Student: The target is an acyl carrier protein from Paenibacillus.

Target sequence: MNITTIVEDAIRKVLEVPENHPLNEGLLENGINSLRFIQLVIELELQLDIEFSDEYLSEDNLSTITIEEFSNYIINNFGISNQG

Starting minibinder: SNNRPLTKKEKEVKAEIKKVAKKVLKKIKDPEVAKGFAYNVELLGKLHDPRKQLKGGILYNKLLAKDQANKDPKLAKALKETVKIFKKLQKRLN

Computed backbone of the complex, before any changes:
């Protein structure tokens, strides 16, 4: 399981772009505003069977967070191990 | 678990969420806003547990109401009313 790849694919779903669409480093740079971020979160909650906290879902994080940082947050806060 | 049977009350709450969301969707004039709202309703509907569905619905409707406050104040008011309805539904499940 590669969490960064799962996050990237979910971003592409929310943006309605092709599977191989190149992504910028930042969530906001890619067009993930606060409303799209909620859609991204729900997509990931469904796929990973996790629940993001209300505190983390605040808008304050979106302006600067990268895909890598968001992926690392998921790994660290939900105890998801990389497999293989 | 996602496969556990829902109680009668949980089924009723999921039906009420869908009913309220359909009413709000009909009030959305901007097609891009309607598309985003409909997608969110679809995703939330996939959540088995109505408590998780309500939590996500409250958050999305709050954020959309804030986004629409100057653009479509009547819709923003309807979204705030939806949040109140969802909070009442949360209490029914307690």
């Amino acid at each position: 399981m590669n969490i960064t790849t799962i996050v990237e694919d979910a971003i592409r779903k929310v943006l309605e772009v092709p599977e191989n669409h190149p992504l910028n480093e930042g969530l906001l740079e890619n067009g993930i505003n606060s409303l799209r971020f909620i859609q991204l979160v729900i997509e990931l909650e469904l796929q990973l069977d996790i629940e993001f906290s209300d505190e983390y879902l605040s808008e304050d994080n979106l302006s600067t967070i990268t895909i890598e940082e968001f992926s690392n947050y998921i790994i660290n806060n939900f105890g998801i191990s990389n497999q293989g | 678990s996602n496969n556990r049977p829902l109680t009668k009350k949980e089924k009723e709450v999921k039906a009420e969420i869908k009913k309220v969301a359909k009413k709000v969707l009909k009030k959305i004039k901007d097609p891009e806003v309607a598309k985003g709202f409909a997608y969110n309703v679809e995703l939330l509907g996939k959540l088995h547990d109505p408590r998780k569905q309500l939590k996500g619905g409250i958050l999305y409707n709050k954020l959309l109401a804030k986004d629409q406050a100057n653009k479509d104040p009547k819709l923003a008011k309807a979204l705030k009313e939806t949040v109140k309805i969802f909070k009442k539904l949360q209490k029914r499940l307690n």

Tutor: All structures and outcomes here are computed predictions, not measurements.

Student: In the first trial, does G36L/Y39F in the binder enhance predicted affinity over the starting design?

Tutor: No, predicted affinity is diminished, so the start remains our reference, the best design so far. Both mutations sit in binder helix 2. G36 makes a backbone hydrogen bond to target Q39, whereas L36 rests against target L35. F39 keeps the tyrosine's contact with target Q39 but loses target V14. The pose shifts, and binder K55 loses its salt bridge to target D54. Neither mutation can be blamed separately.

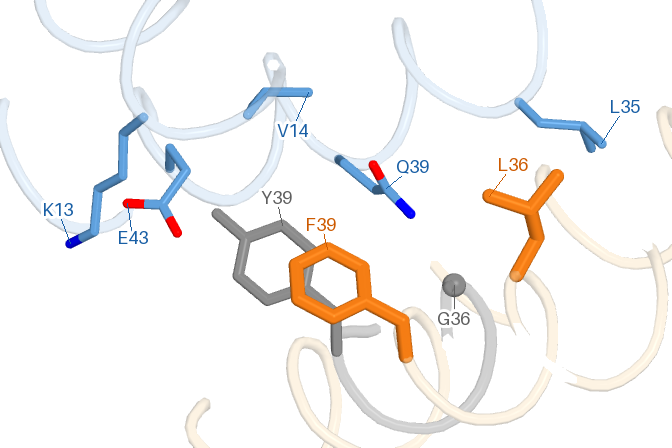
G36L/Y39F near target V14, L35 and Q39, with old side chains gray, new ones orange and target residues blue. Dashes in these pictures mark polar contacts in a single prediction; the description keeps to bonds found in a majority of the models.

Student: How does the L59M variant bind compared with the reference?

Tutor: It is predicted to bind more tightly, and becomes the reference. In binder helix 3, leucine touches target I38, while methionine also reaches target L57. Its longer, flexible side chain probably suits this hydrophobic patch. Binder L47 also gains contact with target I42.

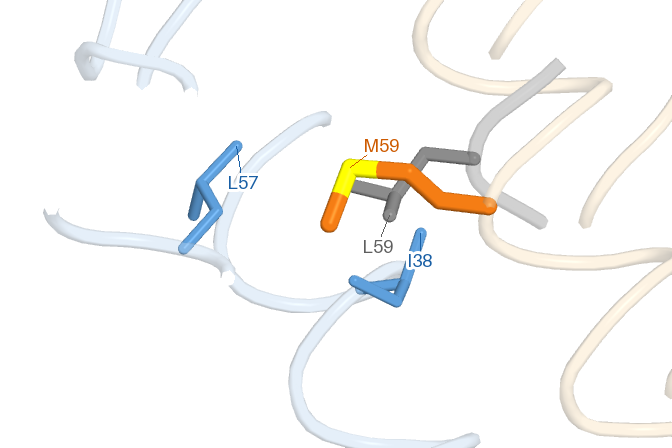
L59M beside target I38 and L57.

Student: Is K52F likely to hurt the interaction?

Tutor: Yes, it likely hurts it badly, so K52 stays. Both side chains, in helix 3, lie against target E51, so the contacts alone don't explain the drop. Removing a positive charge beside an acidic loop is a plausible cause.

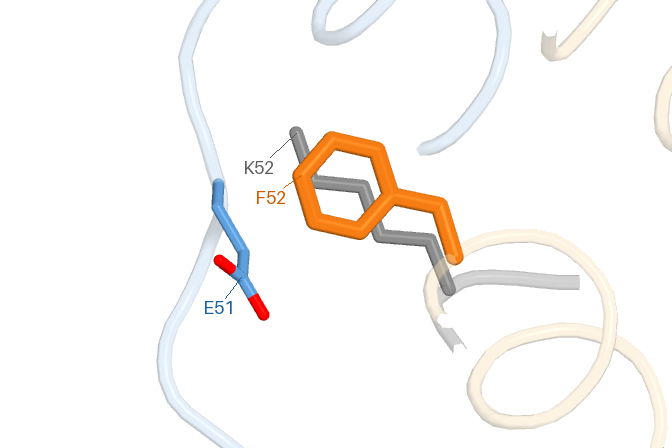
K52F beside target E51.

Student: In the model, does L64F tighten or loosen the complex?

Tutor: It loosens the modelled complex greatly and is dropped. Either residue at this helix 3 position touches target L35, and binder L43 even gains contact with target L46. The ring may be too bulky, but the contacts offer no clear explanation.

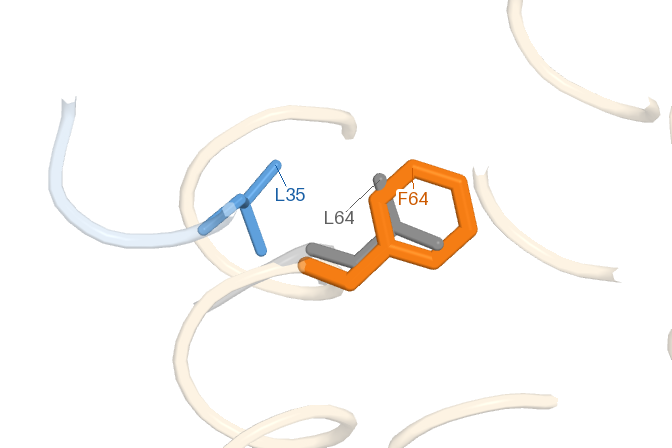
L64F beside target L35.

Student: Does L44R/L63D show enhanced predicted affinity?

Tutor: No, diminished, and the reference stands. R44, in helix 2, touches target I42 as the leucine does. D63, in helix 3, turns a contact with target S34 into a hydrogen bond and still lies against target L35 and I38. Both mutations put charges against hydrophobic side chains, which may cost more than that bond returns.

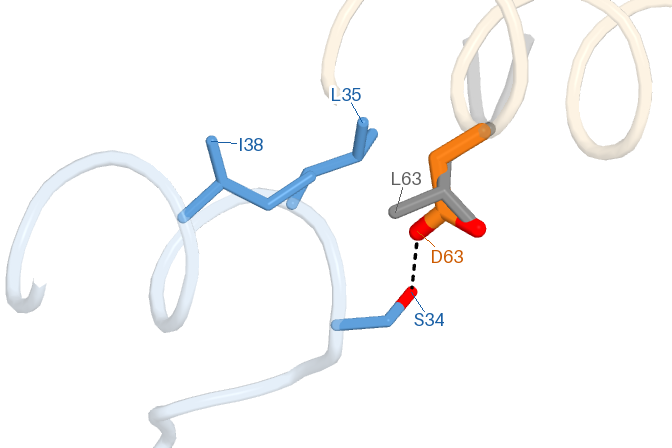
L63D with target S34, L35 and I38.

Student: How does Y39H/K55E compare with the reference?

Tutor: It is predicted to bind far more weakly and is discarded. In the reference, binder Y39 contacts target V14 and Q39 and hydrogen-bonds to target E43, while K55, in helix 3, forms a salt bridge with target E51. The variant cannot be placed reliably, so its contacts are unknown. Repulsion between E55 and the target's acids is one possibility.

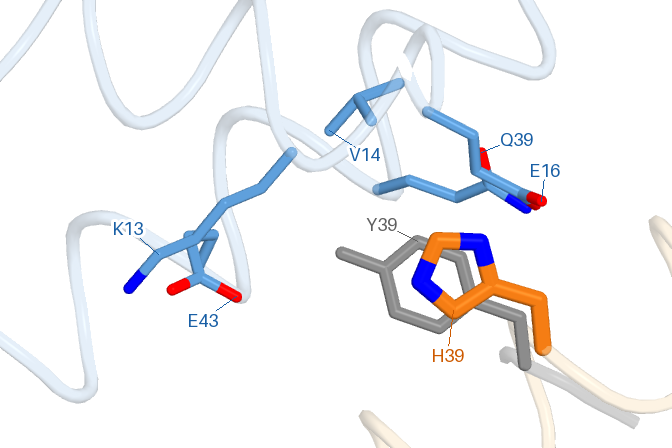
Y39H with target V14, Q39 and E43.

Student: Would you expect L44F/K55L to hurt the interaction?

Tutor: Yes, the predicted damage is severe, so neither is kept. Binder L44 normally touches target I42, and leucine at 55 cannot replace the salt bridge to target E51. Again no trustworthy pose emerges, and the two effects cannot be separated.

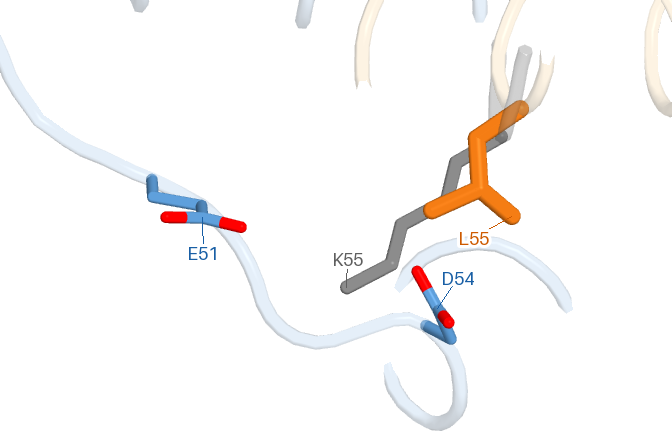
K55L near target E51 and D54.

Student: Does Y39M tighten or loosen the modelled complex?

Tutor: It loosens it in the model, so tyrosine stays. Methionine keeps target V14 but loses both the contact with target Q39 and the hydrogen bond to target E43. This site seems to favor a ring with a hydroxyl, which can serve nonpolar and polar neighbors together.

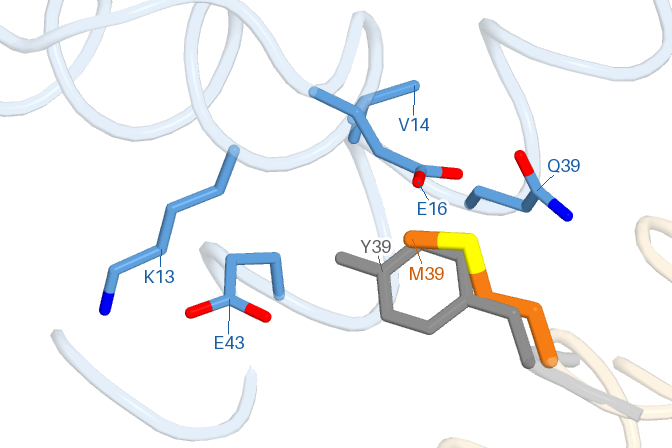
Y39M with target V14, Q39 and E43.

Student: Does K52R enhance predicted affinity over the reference?

Tutor: Yes, greatly, and it joins L59M in the new reference. Lysine merely lies against target E51. Arginine keeps that contact, forms salt bridges with target E45 and E51, and hydrogen-bonds to the backbone of target I50. Its broad guanidinium group can donate hydrogen bonds in several directions, which probably explains its advantage over an equally charged lysine.

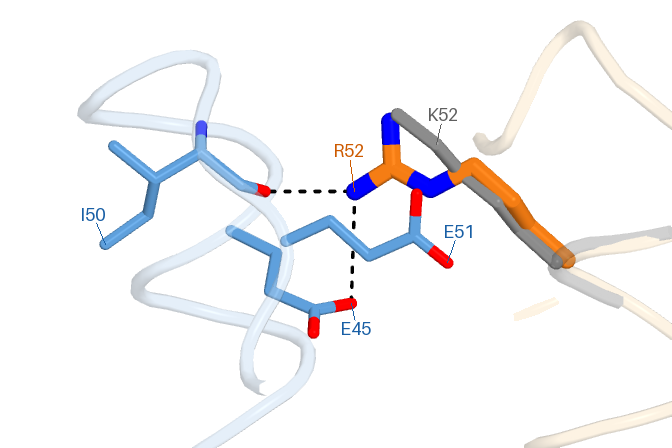
K52R with target E45, I50 and E51.

Student: How does the R52K/M59I variant bind by comparison?

Tutor: Far more weakly, the model predicts, so R52 and M59 stay. Lysine gives up the arginine's salt bridges and backbone bond, only grazing target D49 and E51. Isoleucine keeps target I38 but misses L57, and binder L63 loses target S34. Given the previous trial, losing arginine probably matters a lot, though M59I may contribute.

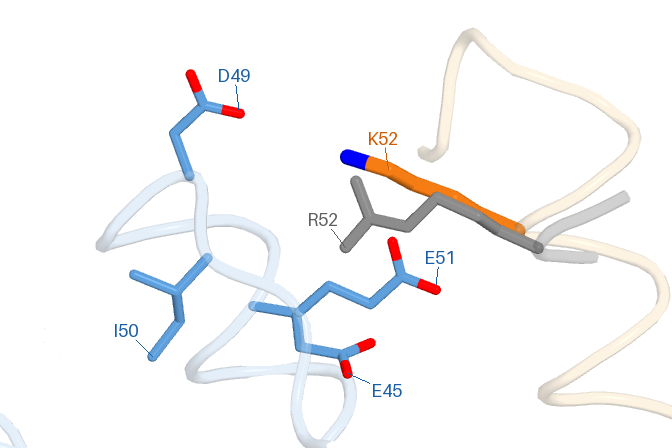
R52K with target E45, D49, I50 and E51.

Student: Is K55L by itself likely to hurt?

Tutor: Yes, it likely does, and the reference is unchanged. Binder K55 now forms salt bridges with target E51 and D54 and a hydrogen bond to the backbone of target F52. Leucine only rests against target D54 and L57. Binder R52 shifts from target I50 and E51 toward F52 and D54, and binder D49 ends up near the like-charged target E51. Nonpolar contact seems a poor substitute for this charged network.

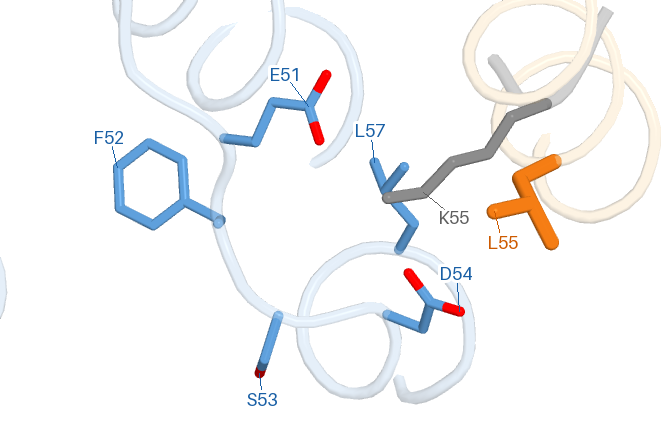
K55L with target E51, F52, D54 and L57.

Student: In the model, does K55H/L63M tighten or loosen the complex?

Tutor: It loosens the modelled complex sharply, and neither is retained. Histidine, shorter and mostly neutral, makes just a hydrogen bond to target D54 in place of the lysine's network. M63 keeps target S34 and L35 but loses I38. Binder R52 also trades target E51 for D49. The disturbed salt bridges are a plausible cause, but L63M could share the blame.

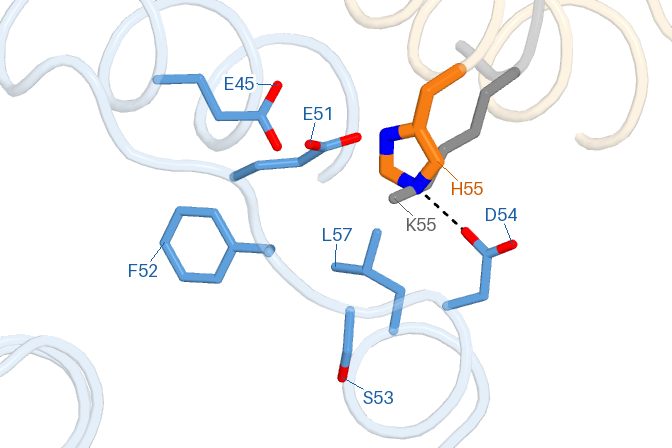
K55H with target E51, F52 and D54.

Student: Does K35Q/L64S show enhanced predicted affinity?

Tutor: No, it is comparable, and we keep the reference. In helix 2, the salt bridge from binder K35 to target E16 becomes a hydrogen bond from glutamine. Serine at 64 hardly reaches target L35, which the leucine contacts. Unless the effects cancel, neither original contact seems essential.

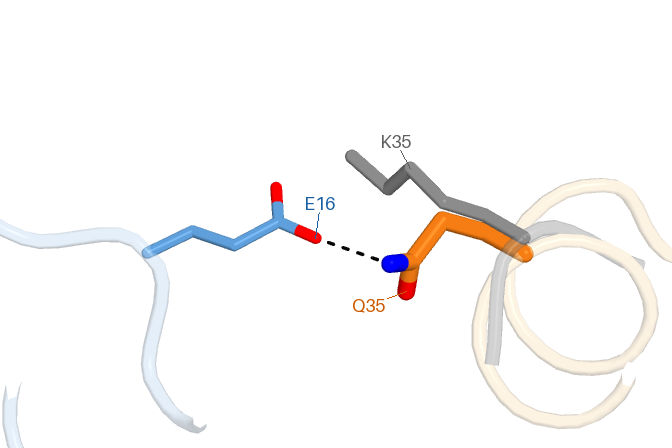
K35Q beside target E16.

Student: How does R52F/L63I bind relative to the reference?

Tutor: It is predicted to bind much more weakly and is set aside. No dependable pose is found. Phenylalanine cannot make the arginine's bonds to target E45, I50 and E51, and its earlier poor showing at 52 makes it a suspect. We cannot tell how isoleucine replaces binder L63 against target S34, L35 and I38.

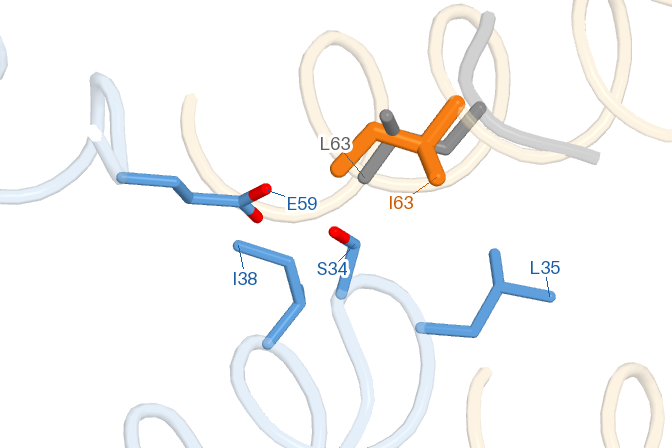
L63I with target S34, L35 and I38.

Student: Is Y39L/L43M likely to hurt the interaction?

Tutor: Yes, it likely hurts a great deal, so the reference holds. M43, in helix 2, keeps the leucine's contacts with target Q39, I42 and E43. Binder L39, however, only brushes target Q39, losing target V14 and the hydrogen bond to target E43. That fits a preference for tyrosine, although L43M is not tested alone.

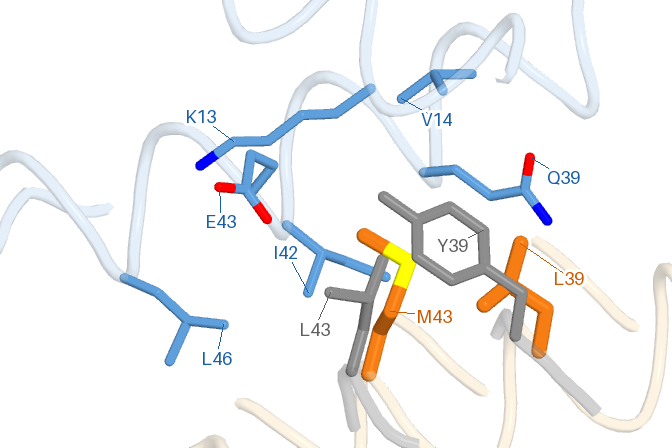
Y39L/L43M with target V14, Q39, I42 and E43.

Student: Does G56Y/L63I tighten or loosen the modelled complex?

Tutor: It tightens it in the model, and both mutations enter the reference. Binder G56, in helix 3, scarcely reaches target I38. Tyrosine lies against target I38, V41, I42, E45 and L57, and hydrogen-bonds to E45. I63 keeps target S34 and L35 but loses I38, and binder L44 loses target I42. The ring appears to fill a vacant, mostly hydrophobic space, though no trial separates it from L63I.

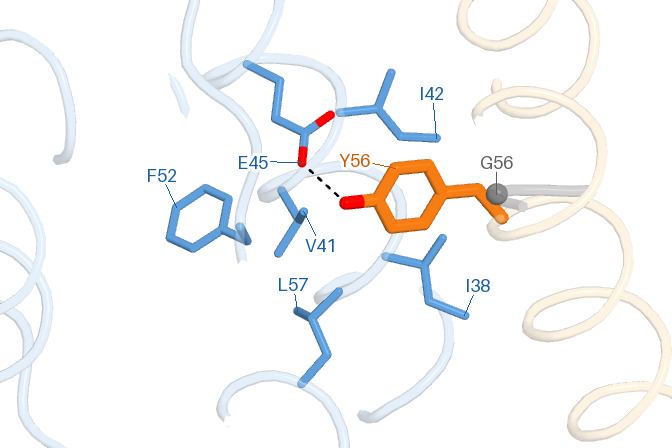
G56Y with target I38, V41, I42, E45 and L57.

Student: Does K55R/Y56F enhance predicted affinity over that reference?

Tutor: No, it is comparable, so K55 and Y56 remain. Arginine keeps the lysine's bonds to target E51, D54 and F52 and adds a salt bridge to target E45. Phenylalanine keeps most of the tyrosine's packing but loses target L57 and the hydrogen bond to E45. Binder I63 regains target I38. The gains and losses may offset each other, or may all be minor.

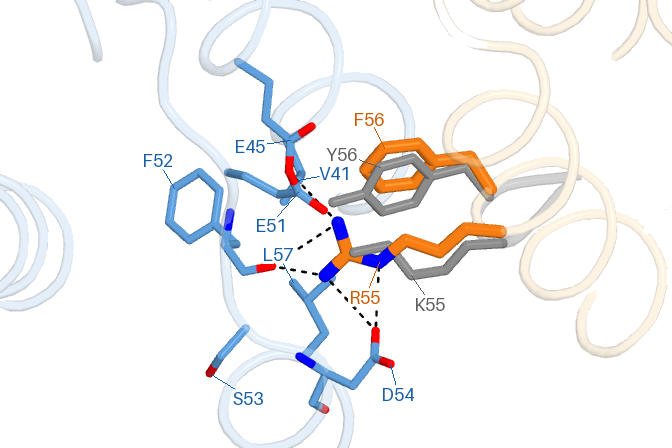
K55R/Y56F with target V41, E45, E51, D54 and L57.

Student: Which design comes out best overall?

Tutor: The one carrying K52R/G56Y/L59M/L63I. It is predicted to bind far better than the start, with a confidently modelled interface.

Final sequence: SNNRPLTKKEKEVKAEIKKVAKKVLKKIKDPEVAKGFAYNVELLGKLHDPRRQLKYGIMYNKILAKDQANKDPKLAKALKETVKIFKKLQKRLN

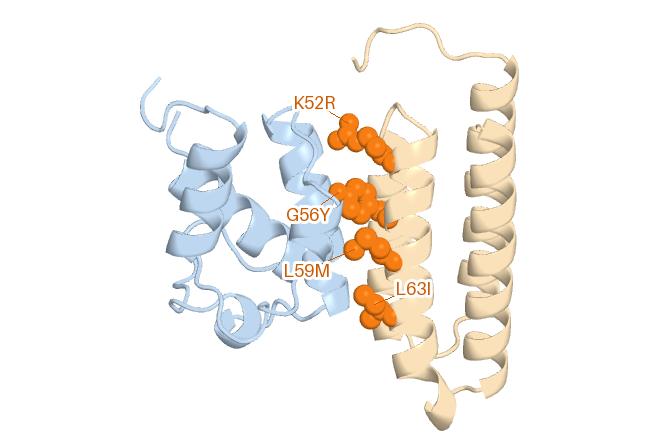
The final complex, with the target pale blue, the binder pale orange and side chains that differ from the start as orange spheres.

Student: What does this target want from a binder?

Tutor: The predictions favor positive charge facing its acidic E45, E51 and D54. Arginine at binder position 52 gives the largest gain and also bonds to the target backbone. Position 55 suits lysine, and apparently arginine.

They also favor covering the target's hydrophobic L35, I38, V41, I42 and L57. That means methionine at binder 59 and probably an aromatic ring at 56, supported by Y60 and aliphatic side chains at 43, 47 and 63. Binder Y39 bridges target V14, Q39 and E43, and every variant replacing it fares worse. The contacts from binder K35 and L64 look more dispensable.

The predictions argue against phenylalanine at binder 52 or 64, against neutral or acidic residues at 55 and, less certainly, against charges at 44 and 63, which face hydrophobic parts of the target.